The target is an ABM domain-containing protein.

Target sequence: MAKIVISAQIDLDPAKREEALKSAQKWIDGALSQDGCIHYDWSADLNNPARVNVFEEWESEESLAHHFANKEYAGMLAHMGSFGIENAVSKKYRVDAEGPVYNAEGKPSEQFD

Starting antibody Fv, with VH and VL each numbered sequentially: VH: QVQLVQSGAEVKKPGSSVKVSCKASGYTFTLYLSHWVRQAPGQGLEWIGVILPELDVIAYNQKFKGRATITADKSTSTAYMELSSLRSEDTAVYYCARNPFLEFYPEDSSPVWGQGTLVTVSS VL: QIQLTQSPSSLSASVGDRVTITCSASSSINYVYWYQQKPGKAPKAWIYKTSNLQSGVPSRFSGSGSGTDYTLTISSLQPEDFATYYCQQSLFFRLTFGGGTKVEIK

Folding the sequences together gives this model.
């Protein structure tokens, strides 16, 4: 089964972003505890004070589907929505290859061998 | 068949409260979003709030925060919306609507609306 | 919060005309839902998830769009299409409705 990666951006009122993220920890912890959750990261963008960057990695489409049906997903959506969403975009990627950025010699490599 | 049946019309005085009910049947009530929407005479549609009963997730339109209370009774498959401190501009038809929680399952993707409840606030 | 702007707010057209109603979102959304409402009646679900016709909706109706720009089109207007049409979005469990487009038949 192929892993799924999600990259998303959510724009909030810059004055409320820190509160929104700090108070979201319980849903982040809940998502991280779900079977098939590899990464679940919600972070403040240094260069855009309104922006939250979201990165997720899931073992499969099935694990992601279970997440979407779970209270942590619903709770996070309701939570972030309560702070006012000014913009939101997301993409998902089905992973066909993965590997380290640096090869055994410690050099960066664009190859997946 | 999927059905939402709302409580009957109400006439209320300014400053009082109203509680409208929405009885669901034909589906698993707790797994769907139950929305409340109103329409004042000659006006458009205005969202009040939502409940997802299985997960106890509730959200409100900021305009109604502090005046609206949305609840659900899982044992009777009934959603409720209570609006307090009523004013004449709260005169409207109040609707409940079921939306699917999971947009990925197309067989239950279409919204279903109750018949509406007229609430008249008169002095 | 995401706002929807419908255009036009009203229109008058002849039987047989092609009618297009637009719904513009203040930021990107996944889907738009369309409702038809006749005077004194509850709104009826008409198009769901942008382009899917509800059961019983005539094939002269269609919906399209993505991102911020969505449309409802009536390919050949009929007298029974007199109604107000609303668009709606539901991102983050929060519903937003367009202001409505009243369609009048000449």
């Amino acid at each position: 089964m192929a892993k799924i990666v999600i990259s998303a951006q959510i724009d909030l009122d810059p004055a409320k972003r820190e509160e929104a993220l700090k108070s979201a920890q319980k849903w982040i912890d809940g998502a991280l505890s779900q079977d098939g959750c590899i990464h679940y990261d919600w972070s403040a963008d240094l260069n855009n004070p309104a922006r939250v960057n979201v990165f997720e990695e899931w073992e499969s489409e099935e694990s992601l589907a279970h997440h979407f049906a779970n209270k942590e997903y619903a709770g996070m959506l309701a939570h972030m929505g309560s702070f006012g969403i000014e913009n939101a975009v997301s993409k998902k990627y089905r992973v066909d290859a993965e590997g380290p950025v640096y090869n055994a010699e410690g050099k960066p490599s664009e190859q997946f061998d | 068949q999927v059905q939402l049946v709302q409580s009957g019309a109400e006439v209320k005085k300014p400053g009082s409260s109203v509680k409208v009910s929405c009885k669901a049947s034909g589906y698993t009530f707790t797994l769907y979003l139950s929305h409340w929407v109103r329409q004042a005479p000659g006006q458009g549609l205005e969202w009040i709030g939502v409940i997802l009963p299985e997960l106890d997730v509730i959200a409100y339109n900021q305009k109604f925060k502090g005046r609206a209370t949305i609840t659900a009774d899982k044992s009777t498959s009934t959603a409720y919306m209570e609006l307090s401190s009523l004013r004449s501009e709260d005169t409207a038809v109040y609707y409940c609507a079921r939306n699917p929680f999971l947009e990925f399952y197309p067989e239950d993707s279409s919204p279903v609306w109750g018949q509406g409840t007229l609430v008249t606030v008169s002095s | 919060q995401i706002q929807l702007t419908q255009s036009p707010s009203s229109l008058s057209a002849s039987v047989g005309d092609r009618v297009t109603i637009t719904c513009s979102a203040s930021s990107s959304i996944n889907y738009v839902y369309w409702y038809q409402q006749k005077p004194g009646k509850a709104p009826k679900a008409w198009i769901y998830k942008t382009s899917n016709l509800q059961s019983g909706v005539p094939s002269r109706f269609s919906g399209s769009g993505s991102g911020t720009d969505y449309t409802l089109t009536i390919s050949s207007l009929q007298p029974e299409d007199f109604a107000t049409y609303y668009c709606q979005q539901s991102l983050f469990f929060r519903l937003t409705f367009g202001g409505g487009t009243k369609v009048e038949i000449k």

All structures and binding outcomes here are in silico predictions, not measurements.

## Mutant 1: VH 55 and VL 92

Once VH p.Leu55Asp + VL p.Phe92Met is introduced, the Fv is predicted to bind more weakly than the starting design, our first incumbent. Originally, VH Leu55 in CDR-H2 rests against target Lys71 and Ala74, while VL Phe92 in CDR-L3 meets a hydrophobic cluster of target Ile10, Leu77, Met80, Ile85 and Ala88.

The mutant cannot be placed reliably, so its contacts are unknown. Aspartate puts a charge where there was nonpolar packing, and methionine replaces a rigid ring with a flexible chain. Either could be responsible, and neither is kept.

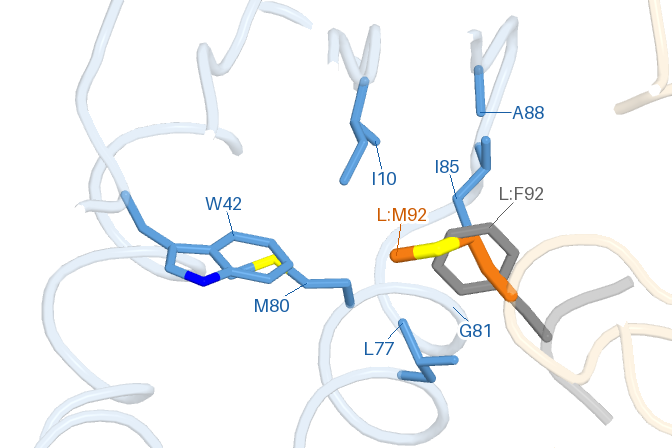
VL p.Phe92Met near target Ile10, Leu77, Met80, Ile85 and Ala88, with the old side chain gray, the new one orange and target residues blue. Dashes in these pictures mark polar contacts in a single prediction; some don't hold up in repeat predictions, and the text doesn't count them.

## Mutant 2: VH 104 and VL 93

Our model suggests that VH p.Phe104Thr + VL p.Phe93Leu hinders recognition of the target. In the incumbent, VH Phe104 in CDR-H3 touches target Phe68, and VL Phe93 in CDR-L3 covers target Ala74, Leu77 and Ala78 on one face of a helix. Without the two rings, no trustworthy bound arrangement emerges. Lost hydrophobic surface is a plausible cause, though this pair cannot tell us which site matters more. The starting design stays.

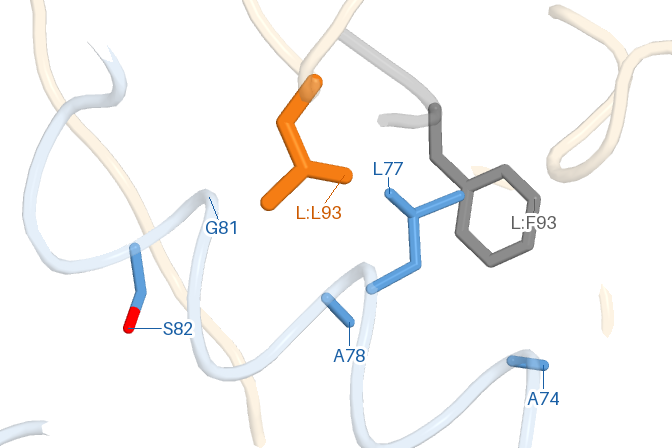
VL p.Phe93Leu beside target Ala74, Leu77, Ala78, Gly81 and Ser82.

## Mutant 3: VL 93

On its own, VL p.Phe93Leu hurts predicted binding. The phenylalanine lies across target Ala74, Leu77 and Ala78, whereas the leucine version has no dependable pose. In this background, then, the VL mutation is enough to do harm, perhaps because leucine covers less of the helix. The incumbent is unchanged.

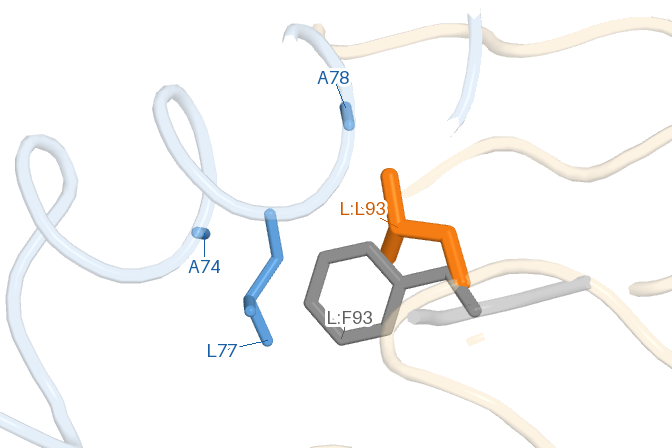
VL p.Phe93Leu, laid onto the earlier design's pose, with target Ala74, Leu77 and Ala78.

## Mutant 4: VL 94

The Fv bearing VL p.Arg94Gln is predicted to stick to the target better than the incumbent. Both residues at this CDR-L3 position sit against target Gly81. Elsewhere, VL Ile2 gains a backbone-to-backbone hydrogen bond with target Ile85, while VH Leu102 loses contact with target Ala69.

Glycine offers no side chain to pair with a charge, so a shorter, neutral residue may settle there more easily and let the VL N-terminus approach. This mutant becomes the incumbent.

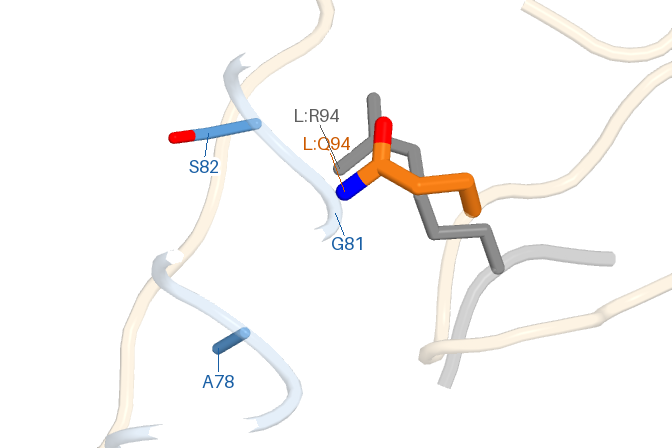
VL p.Arg94Gln near target Ala78, Gly81 and Ser82.

## Mutant 5: VH 55

With VH p.Leu55Phe introduced, the Fv becomes a far tighter binder in the model. In the incumbent, the leucine touches only target Lys71. Phenylalanine keeps that contact and reaches the adjacent target loop residue, Asn70, although VL Phe92 loses its contact with target Ala88.

Polar residues still offer methylene groups and flat peptide bonds to lie against, and a broad ring probably uses that surface better than leucine does. The mutation is carried forward alongside VL Gln94.

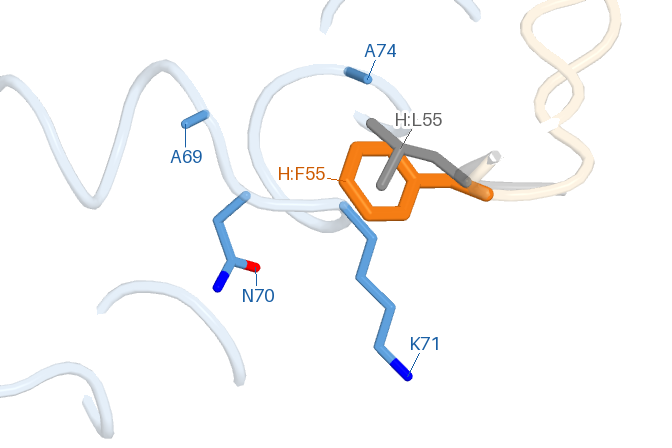
VH p.Leu55Phe with target Ala69, Asn70, Lys71 and Ala74.

## Mutant 6: VL 94

The model suggests that the reversion VL p.Gln94Arg severely hinders recognition. Glutamine rests on target Gly81, but with arginine back the Fv has no convincing placement, even with VH Phe55 present. The preference for glutamine thus holds in two backgrounds, which fits the idea that arginine's length or charge suits this spot poorly. VL Gln94 stays.

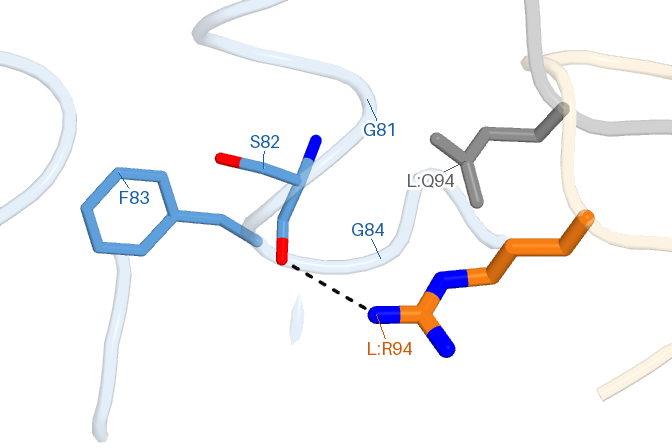
VL p.Gln94Arg beside target Gly81, Ser82, Phe83 and Gly84.

## Mutant 7: VH 101

Next comes VH p.Phe101Val, which hurts computed binding. This CDR-H3 phenylalanine leans on target Tyr73 and Ala74, while valine makes no persistent contact. The short, branched side chain probably cannot reach the helix. VL Phe92 regains target Ala88, but that apparently does not compensate, and the incumbent keeps VH Phe101.

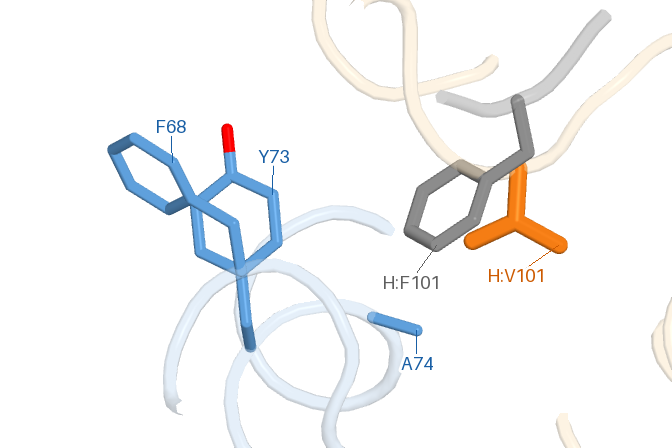
VH p.Phe101Val with target Phe68, Tyr73 and Ala74.

## Mutant 8: VH 55 and VL 91

The Fv carrying VH p.Phe55Arg + VL p.Leu91Trp is expected to stick far worse than the incumbent. Beforehand, VH Phe55 lies against target Asn70 and Lys71, and VL Leu91 in CDR-L3 touches target Ala88. Afterwards, the complex is too uncertain to read contacts from.

Arginine could be repelled by target Lys71, and tryptophan could be too bulky for the space beside the target strand. Neither mutation is tested alone, and both are dropped.

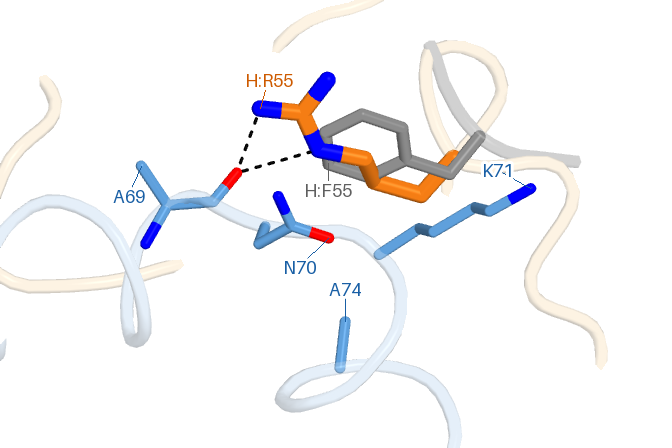
VH p.Phe55Arg near target Ala69, Asn70, Lys71 and Ala74.

## Mutant 9: VH 31 and VL 93

Once VH p.Leu31Lys + VL p.Phe93Leu is introduced, predicted binding becomes tighter. VH position 31, in CDR-H1, has no stable target contact as either leucine or lysine. VL Leu93 holds on to target Leu77 and Ala78 but gives up the ring's contact with target Ala74.

These contacts do not explain the gain, and the same VL mutation is harmful in mutant 3. Perhaps VH Phe55 and VL Gln94 now make leucine acceptable, or perhaps the lysine helps indirectly. The pair enters the incumbent together, with no credit assignable to either.

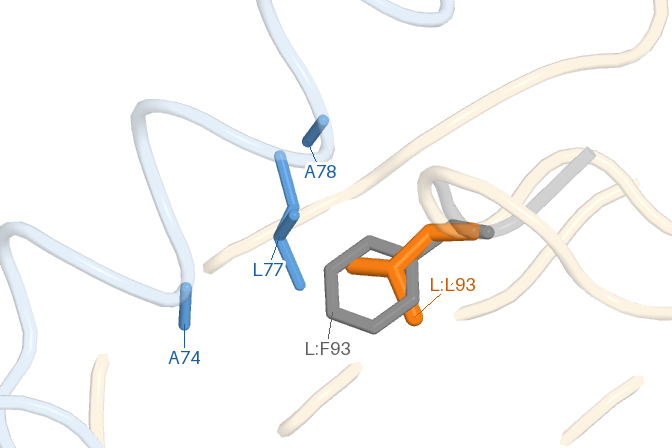
VL p.Phe93Leu with target Ala74, Leu77 and Ala78.

## Mutant 10: VH 104

Our model suggests that VH p.Phe104His leaves recognition essentially unaffected. In this incumbent the phenylalanine only grazes target Ala69, and histidine makes no lasting contact. VL Leu91 meanwhile picks up target Ile85. There seems to be little packing to lose at VH 104, which would explain why a more polar ring is tolerated. The incumbent stands.

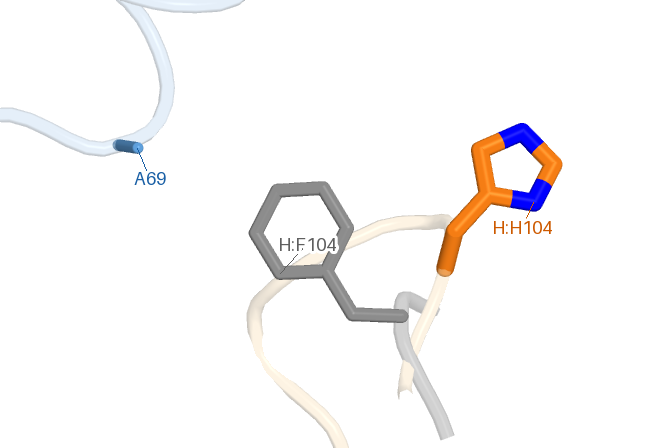
VH p.Phe104His near target Ala69.

## Mutant 11: VL 27 and VL 92

When binding is modelled for VL p.Ser27Tyr + VL p.Phe92Asn, the pair hurts it badly. VL Ser27 in CDR-L1 hydrogen bonds to the backbone of target Glu86 and touches target Asn87. Tyrosine spreads across target Ile85, Glu86, Asn87 and Ala88 but loses that bond. VL Asn92 retains only target Ile85, giving up target Ile10, Leu77 and Met80, and VL Gln94 comes away from target Gly81.

A small polar amide is a poor match for a hydrophobic cluster, so I suspect the missing ring, although the lost hydrogen bond may also matter. Neither mutation is kept.

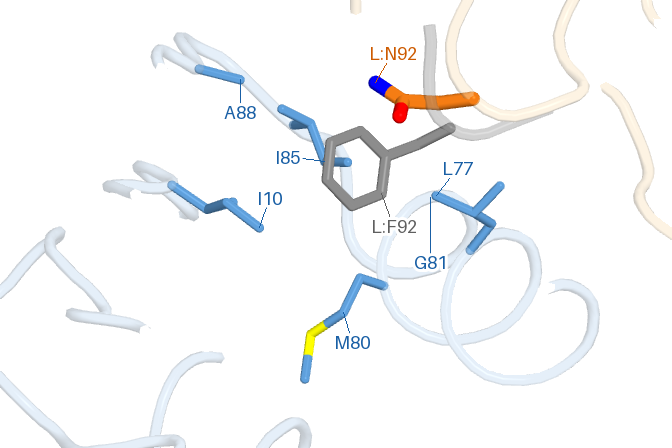
VL p.Phe92Asn among target Ile10, Leu77, Met80, Gly81, Ile85 and Ala88.

## Mutant 12: VL 94

The Fv bearing VL p.Gln94Asn is predicted to stick about as well as the incumbent. One methylene shorter, asparagine only brushes target Gly81. Elsewhere, VH Ala59 meets target Ala78, VL Ile2 gains a backbone hydrogen bond with target Ile85, and VL Ser27 hydrogen bonds to target Asn87.

Those additions bring no net advantage, so more contacts need not mean a better design. Either neutral amide appears acceptable, and glutamine stays.

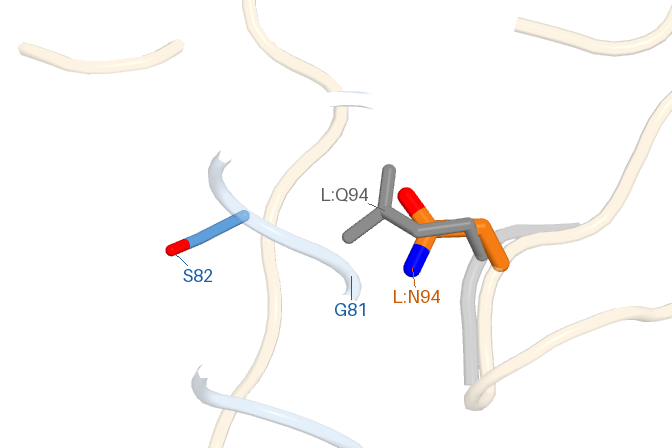
VL p.Gln94Asn beside target Gly81 and Ser82.

## Mutant 13: VH 111

With VH p.Pro111Leu in place, the Fv is predicted to become a tighter binder. Neither residue at this CDR-H3 position makes sustained contact with the target. The gains appear on the other chain, where VL Ile2 forms its backbone hydrogen bond with target Ile85 and VL Leu91 settles against the same residue.

Replacing a conformationally restricted proline might adjust the loop or the way VH and VL sit together, but the contacts do not establish a mechanism. This mutant is the new incumbent.

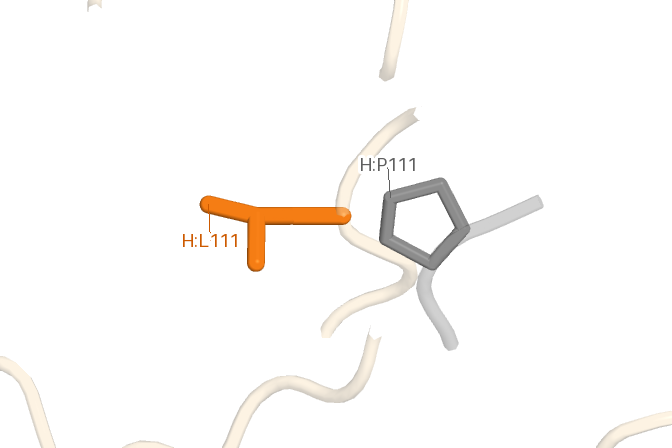
VH p.Pro111Leu, with no target residue close enough to be drawn.

## Mutant 14: VH 55

According to the model, VH p.Phe55His makes little difference to recognition. Phenylalanine here contacts target Ala69, Asn70 and Lys71. Histidine keeps the latter two contacts and hydrogen bonds to the backbone of target Ala69. A flat ring may be the useful feature they share, with a polar bond standing in for some packing. VH Phe55 is retained.

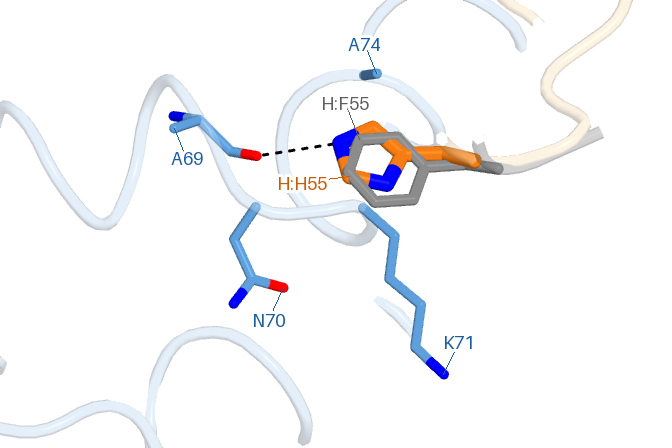
VH p.Phe55His with target Ala69, Asn70, Lys71 and Ala74.

## Mutant 15: VL 28

VL p.Ser28Asp neither helps nor hurts computed binding appreciably. Serine and aspartate at this CDR-L1 position both just skim target Asn87 and Ala88. The site probably lies far enough toward the rim for the charge to remain in water. The incumbent is unchanged.

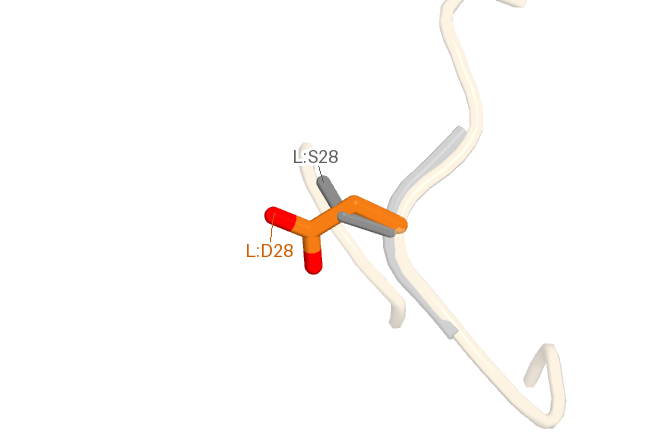
VL p.Ser28Asp, with no target residue near enough to be drawn.

## The best design and what the predictions favor

The best design overall is mutant 13, which is predicted to bind far better than the start. It carries VH p.Leu31Lys + VH p.Leu55Phe + VH p.Pro111Leu + VL p.Phe93Leu + VL p.Arg94Gln, and its interface is modelled with confidence.

Final sequence: VH: QVQLVQSGAEVKKPGSSVKVSCKASGYTFTKYLSHWVRQAPGQGLEWIGVILPEFDVIAYNQKFKGRATITADKSTSTAYMELSSLRSEDTAVYYCARNPFLEFYPEDSSLVWGQGTLVTVSS VL: QIQLTQSPSSLSASVGDRVTITCSASSSINYVYWYQQKPGKAPKAWIYKTSNLQSGVPSRFSGSGSGTDYTLTISSLQPEDFATYYCQQSLFLQLTFGGGTKVEIK

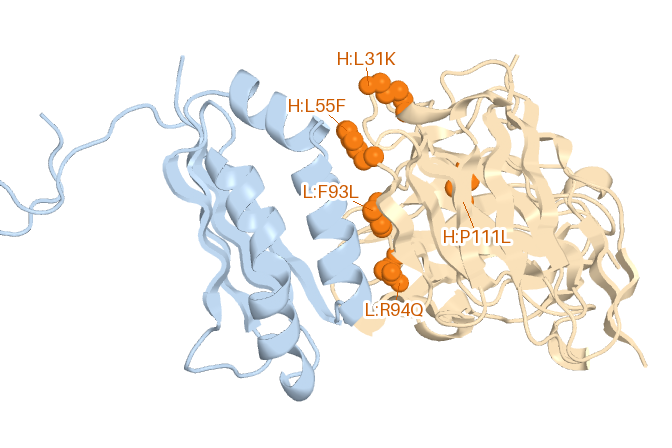
The whole final complex, with the target pale blue, the binder pale orange and side chains that differ from the start as orange spheres.

The predictions favor hydrophobic coverage of the target's helical surface, with rings at three sites. VL Phe92 meets target Ile10, Leu77, Met80 and Ile85, and VH Phe101 reaches target Tyr73, Ala74 and Leu77. VH 55 lies along target Ala69 to Lys71, where phenylalanine and histidine do about equally well. Aliphatic side chains fill in around them: VH Val57 on target Ala74 and Gly75, VH Leu102 on target Phe68 and Ala69, VL Leu91 on target Ile85 and Ala88, and VL Leu93 on target Leu77 and Ala78. That last leucine fares worse than phenylalanine in the starting background, so treat it as context dependent.

On the polar side, the favored design hydrogen bonds to target Ile85 and Glu86 through the backbone of VL Gln1 and Ile2 and through VL Ser27. Beside target Gly81, the predictions prefer a neutral amide at VL 94. They also prefer leucine to proline at VH 111, away from direct contact, and tolerate histidine at VH 104 and aspartate at VL 28.

The clearest things to avoid are arginine at VL 94 and shrinking VH 101 to valine. Charged residues at VH 55, loss of the ring at VL 92, tryptophan at VL 91 and tyrosine at VL 27 also appear in mutants with weaker predicted binding, but only in paired mutations, so their individual costs remain uncertain.